Designing a nanobody against a DUF2188 domain-containing protein

This site on a DUF2188 domain-containing protein from Enterobacterales mixes aromatic and aliphatic side chains with acids and lysines, spread over strands and loops. The chemical problem is to cover the greasy groups without stranding charged or hydrogen-bonding groups away from water.

Target sequence: MFNENFLPPDPDNPGWVIAWGVVKSEKWDLAGVYGNQEDANAKAEEMGDDYQVHFGSHKLGTKDFIWND

Starting nanobody (VHH): QVQLQESGGGLVQAGESLRLSCAASGGTSSLKTMGWFRQAPGKEREFVASIFKKDGSTYAMDFVKGRFTISRDNSKNTLYLQMNSLKPEDTAVYYCAAARRGLGTKSAEPFNYWGQGTQVTVSS

Predicted structure:
Amino acid sequence: MFNENFLPPDPDNPGWVIAWGVVKSEKWDLAGVYGNQEDANAKAEEMGDDYQVHFGSHKLGTKDFIWND
Amino acid sequence: QVQLQESGGGLVQAGESLRLSCAASGGTSSLKTMGWFRQAPGKEREFVASIFKKDGSTYAMDFVKGRFTISRDNSKNTLYLQMNSLKPEDTAVYYCAAARRGLGTKSAEPFNYWGQGTQVTVSS
């Protein structure tokens, strides 16, 4: 699983945490969640051009991620 | 307000196809994710598939891959679910749903808007 236990709780969604997510929207995949943008960017470069970084909320114990933009 | 209206459900035989439609109206420019859920009698509502408005990327459950295709007509604000090779276990009420956020989730709770549902019945 992701190293998600130290991420700040999302006050609007119990059981979710605020994170930078590395996501592939085509055939959905969540490659990682991070507490800062630099780490997420590094992971996205590792995963390739199909992955993008979004700031949003992640449901603990899952591969779920939601974002505003 | 955003309103969603499903159509295209009905009674079909196993192995046949149906195409569901969901017409979206009222404030639809704010929507980022649309999708389909289904609920069979006595079961929990189940995620089927979703599509991102921005780039048309899709997220679908493995149990429907190869048989169901989600798509969207950008010019008409209409969501489709093409259902091929239908089986009796696909019998359910199918719901159209939409959200103002990008949703990579099987959960129903982040979806803001829901249609009233359309019945799909597949007989053997």

All structures and binding effects described here are computed predictions, not laboratory measurements. Nanobody positions are numbered sequentially, not by an antibody scheme. Each mutant is built on and compared with the incumbent, the best design so far. The first incumbent is the starting nanobody, which cannot be placed reliably on the target.

1. What follows from T to S at position 58, R to K at position 101 and G to M at position 104? Result: The mutant ranks far higher and becomes the incumbent. In the binder's CDR3, M104 nestles among target V23, W28, D29, L30, F65 and W67 and forms a backbone hydrogen bond with target F65, while K101 rests against target I66 and N68. In CDR2, the S58 backbone bonds to target E26 and the backbone of target K27. Methionine plausibly fills a largely hydrophobic patch that glycine cannot, although the changes share the credit here.

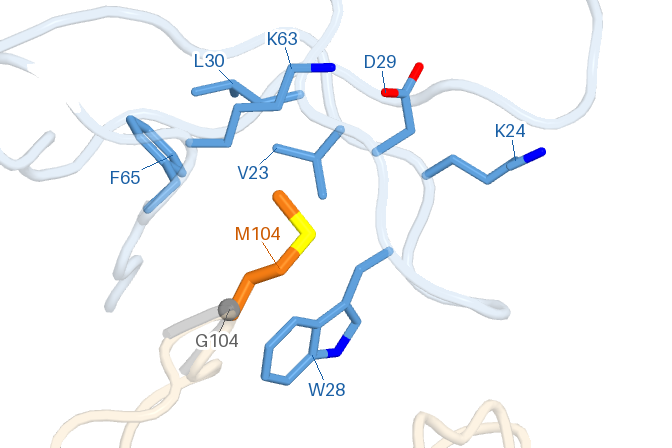
G to M at position 104, with the old residue gray, the new one orange and target residues, including V23, W28, L30 and F65, blue. Here and below, any dashes link polar atoms that lie close in one sampled model; the text counts only contacts that most of the models share.

2. How do S to R at position 50, Y to V at position 59 and T to S at position 105 fare? Result: Predicted affinity decreases. Binder R50 gains a hydrogen bond to target S25, but V59 trades target K27 for E26, and S58 loses its bond to target E26. Binder S105 still bonds to target D64 yet leaves I66, probably for want of threonine's methyl group. Either loop could account for the drop.

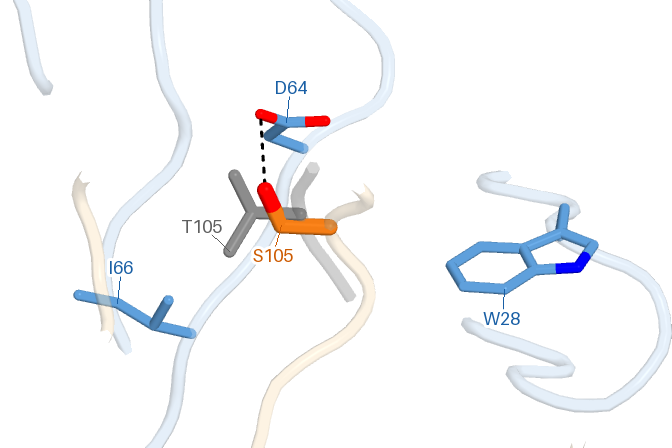
T to S at position 105, with target W28, D64 and I66.

3. What does M to T at position 104 do alone? Result: Predicted affinity is far lower. Threonine keeps the backbone bond to target F65 and still touches target W28 and W67, but packing against V23, D29, L30 and F65 disappears. A short, polar side chain apparently cannot fill this patch.

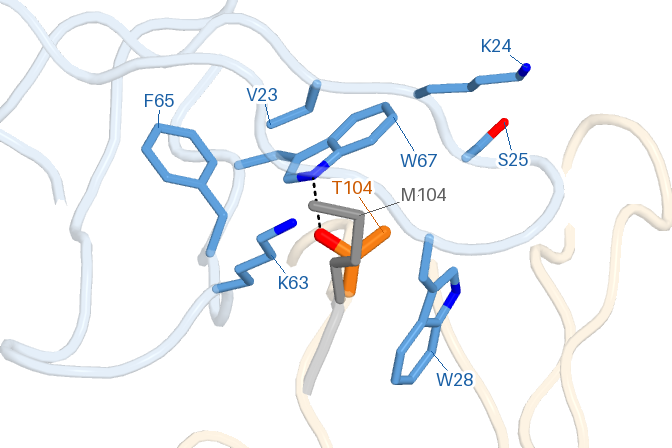
M to T at position 104, with target V23, W28, F65 and W67.

4. What about S to V at position 58 with Y to W at position 59? Result: This mutant ranks much lower. Binder position 58 loses its backbone bonds to target E26 and K27, and W59 retains target W28 but not K27. The bulkier pair may prevent CDR2 from lying close enough for backbone pairing.

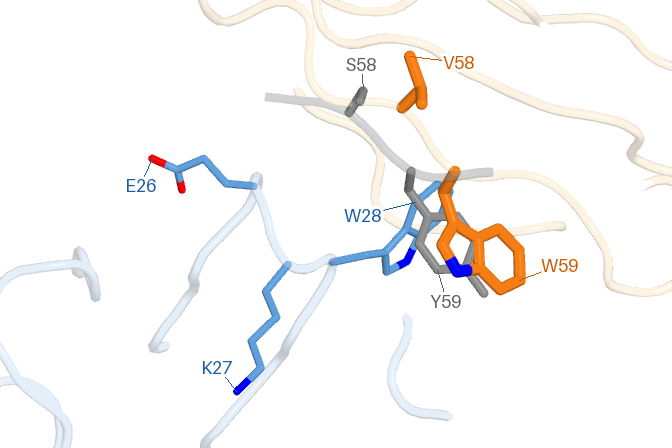
S to V at position 58 and Y to W at position 59, with target E26, K27 and W28.

5. What comes of K to T at position 106 and S to D at position 107? Result: Predicted affinity increases, and both changes carry forward. Binder position 106 touches target W28 as before. Where serine only grazes target K59 and D64, D107 forms a salt bridge with K59. That attraction is the likeliest gain, seemingly outweighing the nearby negative charge of target D64.

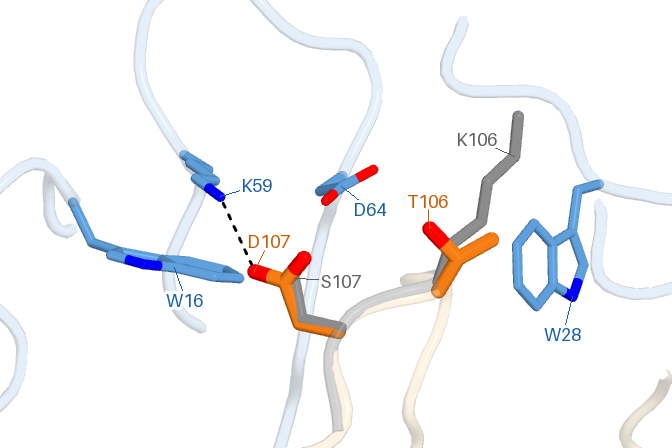
K to T at position 106 and S to D at position 107, with target W28, K59 and D64.

6. How does F to I at position 52 combine with Y to W at position 59? Result: Predicted affinity decreases sharply. Binder F52 spans target S25 and W67, whereas isoleucine reaches only W67. Binder W59 again lacks contact with target K27, and S58 loses its backbone bonds despite being unchanged. The pairing therefore seems sensitive to surrounding side chains.

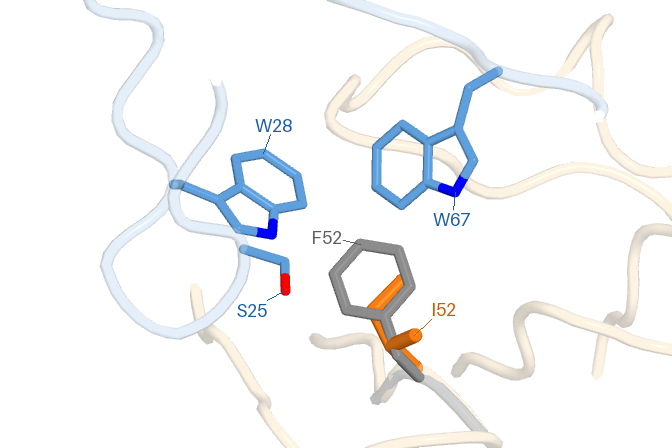
F to I at position 52, with target S25, W28 and W67.

7. What happens with F to I at position 52, S to N at position 57 and T to I at position 105? Result: The mutant ranks far below the incumbent. Binder N57 adds a hydrogen bond to target S25, but I52 again misses that residue. Binder I105 picks up target W16 but, lacking a hydroxyl, gives up the hydrogen bond to target D64. Covering an acid with hydrocarbon may be costly.

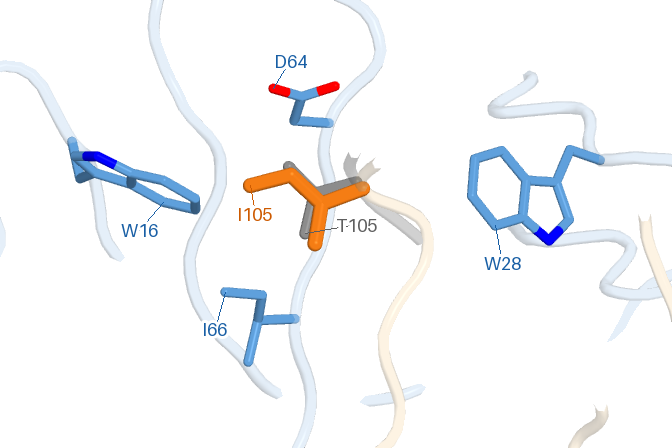
T to I at position 105, with target W16, D64 and I66.

8. Where do F to L at position 52, G to Y at position 56 and D to Y at position 107 lead? Result: Predicted affinity is lower. Binder L52 loses target S25, and Y56 hardly reaches target E26. Binder Y107 lies against target K59 and D64 without the salt bridge. The losses at positions 52 and 107 are both plausible causes.

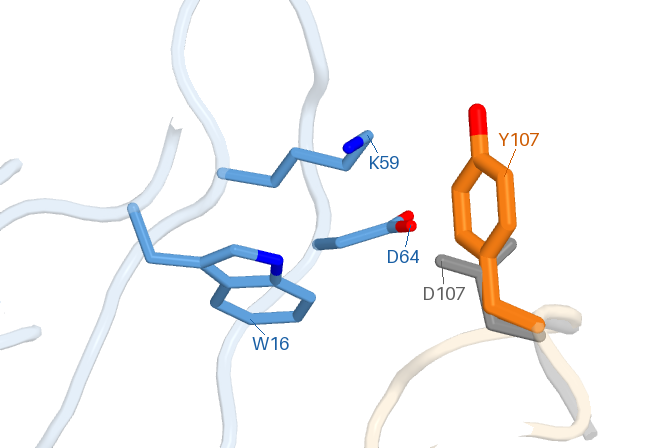
D to Y at position 107, with target W16, K59 and D64.

9. What is the effect of R to K at position 100, G to Y at position 102 and M to L at position 104? Result: The ranking is essentially unchanged, so the incumbent stays. Binder position 100 remains peripheral. Binder Y102 adds packing against target W67 and D69 and a hydrogen bond to D69. Binder L104 keeps target V23, W28 and F65 but loses D29, L30 and W67. Gains and losses may cancel, or leucine may simply suffice.

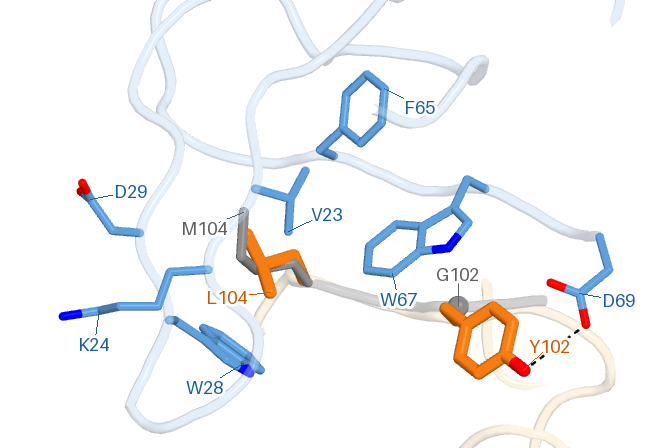
G to Y at position 102 and M to L at position 104, with target V23, W28, F65, W67 and D69.

10. What does S to I at position 58 do by itself? Result: Predicted affinity is much lower. The backbone bonds to target E26 and K27 vanish, leaving a glancing contact with K27. Isoleucine, valine and the starting threonine all branch at the beta carbon, which suggests that bulk beside this backbone hinders pairing.

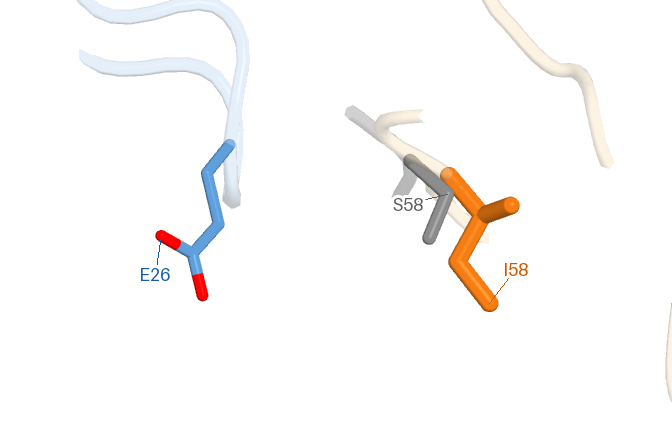
S to I at position 58, with target E26.

11. And F to W at position 52? Result: It ranks far lower. Tryptophan still meets target S25 and W67, but binder S57 leaves target S25 and binder S58 loses its backbone bonds. The larger ring probably pushes the neighboring stretch of CDR2 away.

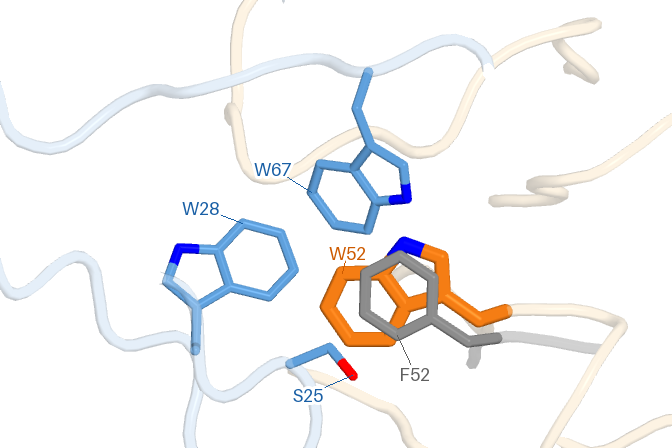
F to W at position 52, with target S25, W28 and W67.

12. How does G to N at position 102 fare? Result: Predicted affinity is higher, making this mutant the incumbent. Asparagine preserves the backbone pairing with target W67, lies against that residue, and adds hydrogen bonds to its backbone and to target D69. Nearby contacts also shift, with binder K32 meeting target D69. The amide appears well suited to these polar partners at the strand's end.

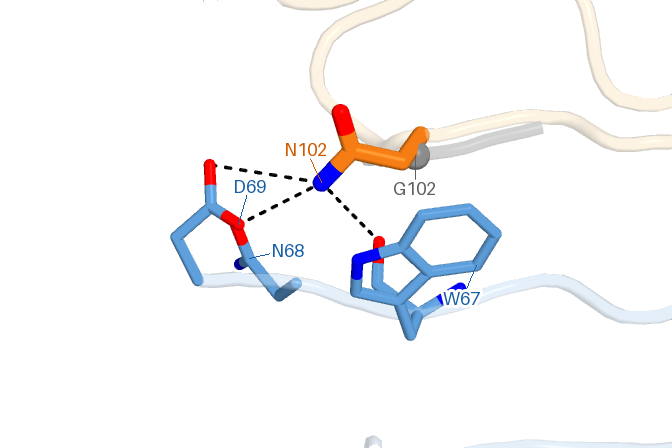
G to N at position 102, with target W67, N68 and D69.

13. What follows from N to D at position 102, T to N at position 105 and P to G at position 110? Result: The mutant ranks much lower, and no dependable binding arrangement emerges. In the incumbent, N102 bonds to target D69, T105 bonds to target D64, and T105 and P110 touch target I66. Aspartate might repel target D69 and glycine might loosen the loop, but there are no new contacts to confirm either idea.

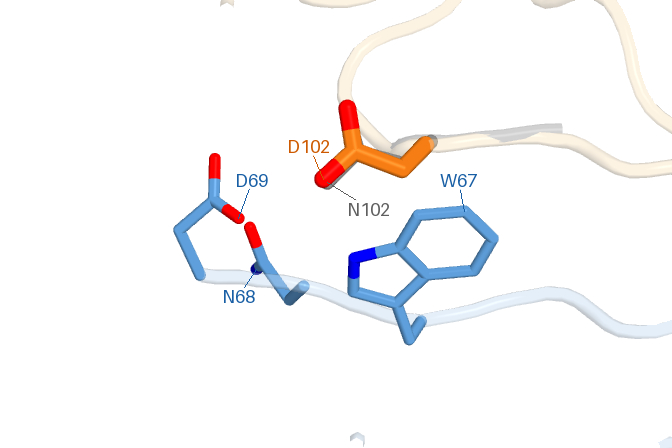
N to D at position 102, laid onto the earlier design's pose, with target W67, N68 and D69.

14. What about G to H at position 56? Result: Predicted affinity holds about level, and the change is not kept. Histidine, like glycine, only brushes target E26, so this position seems to contribute little.

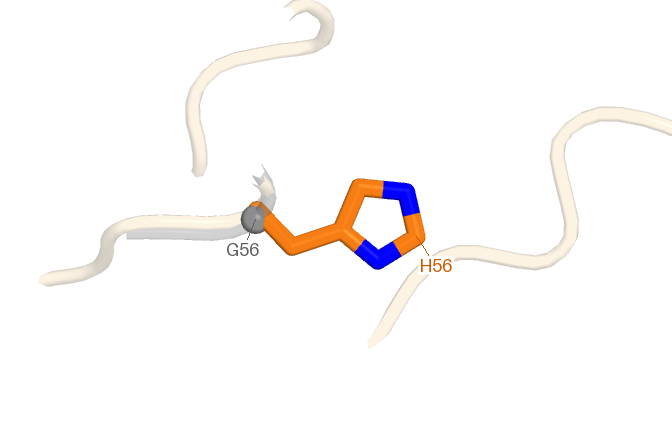
G to H at position 56, with no target residue near enough to draw.

15. How do F to W at position 52, R to S at position 100 and L to M at position 103 combine? Result: The mutant ranks lower. Binder S100 stays marginal, M103 keeps target I66, and W52 keeps target S25 and W67. However, binder S57 loses target S25 and E26, and binder S58 no longer bonds to E26. This echoes mutant 11 and suggests crowding by tryptophan.

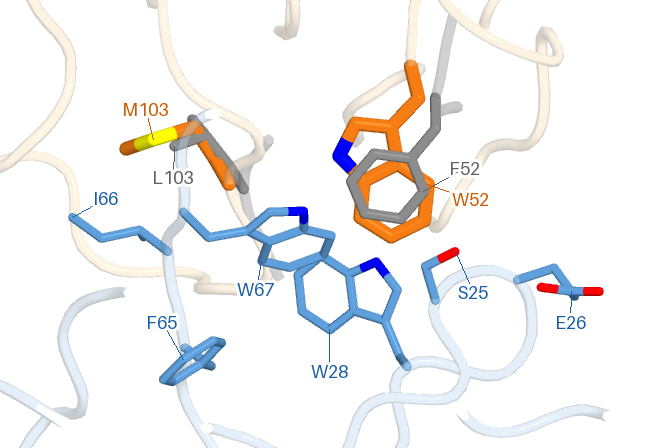
F to W at position 52 and L to M at position 103, with target S25, E26, I66 and W67.

16. What comes of K to M at position 101, N to I at position 102 and T to Y at position 106? Result: Predicted affinity decreases. Binder M101 adds target W67, Y106 stays on target W28, and K54 gains a salt bridge to target D69. Binder I102 keeps the backbone pairing but cannot make asparagine's side-chain hydrogen bonds. CDR2 also sheds contacts, including the S58 bond to target E26. These losses probably outweigh the gains.

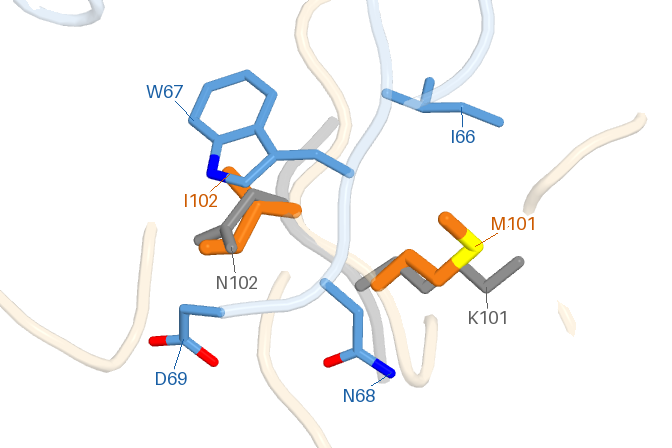
K to M at position 101 and N to I at position 102, with target I66, W67, N68 and D69.

The best design is mutant 12, which ranks far higher than the start and carries S58, K101, N102, M104, T106 and D107.

Final sequence: QVQLQESGGGLVQAGESLRLSCAASGGTSSLKTMGWFRQAPGKEREFVASIFKKDGSSYAMDFVKGRFTISRDNSKNTLYLQMNSLKPEDTAVYYCAAARKNLMTTDAEPFNYWGQGTQVTVSS

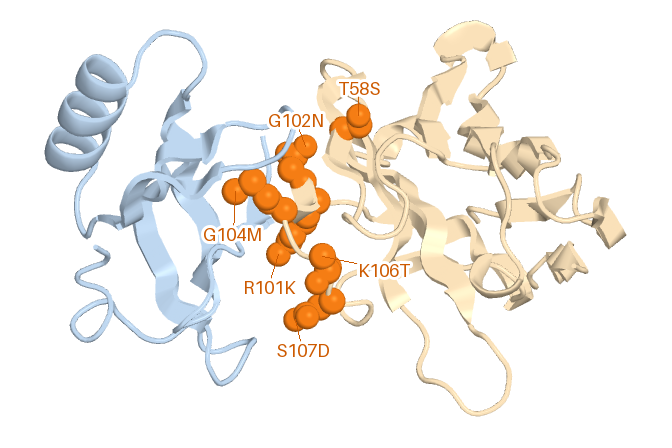
The final complex, with the target pale blue, the binder pale orange and side chains that differ from the start as orange spheres.

The predictions favor a binder that pairs its backbone with the target's, through position 58 at target K27 and positions 102 and 104 at target W67 and F65. In CDR3, they favor a long hydrophobic side chain at 104 (methionine, possibly leucine) and a neutral hydrogen-bonding one at 102, especially asparagine. Threonine at 105 facing target D64 and aspartate at 107 facing target K59 also look useful, though that evidence comes from combined changes.

In CDR2, they favor small serine at 58, phenylalanine at 52 and, less certainly, tyrosine at 59. Positions 56 and 100 seem peripheral. The clearest things to avoid are threonine at 104, beta branching at 58 and tryptophan at 52. Aliphatic residues at 52, tryptophan at 59 and an acid at 102 are also suspect, as is any change that pulls the binder's S58 backbone away from the target.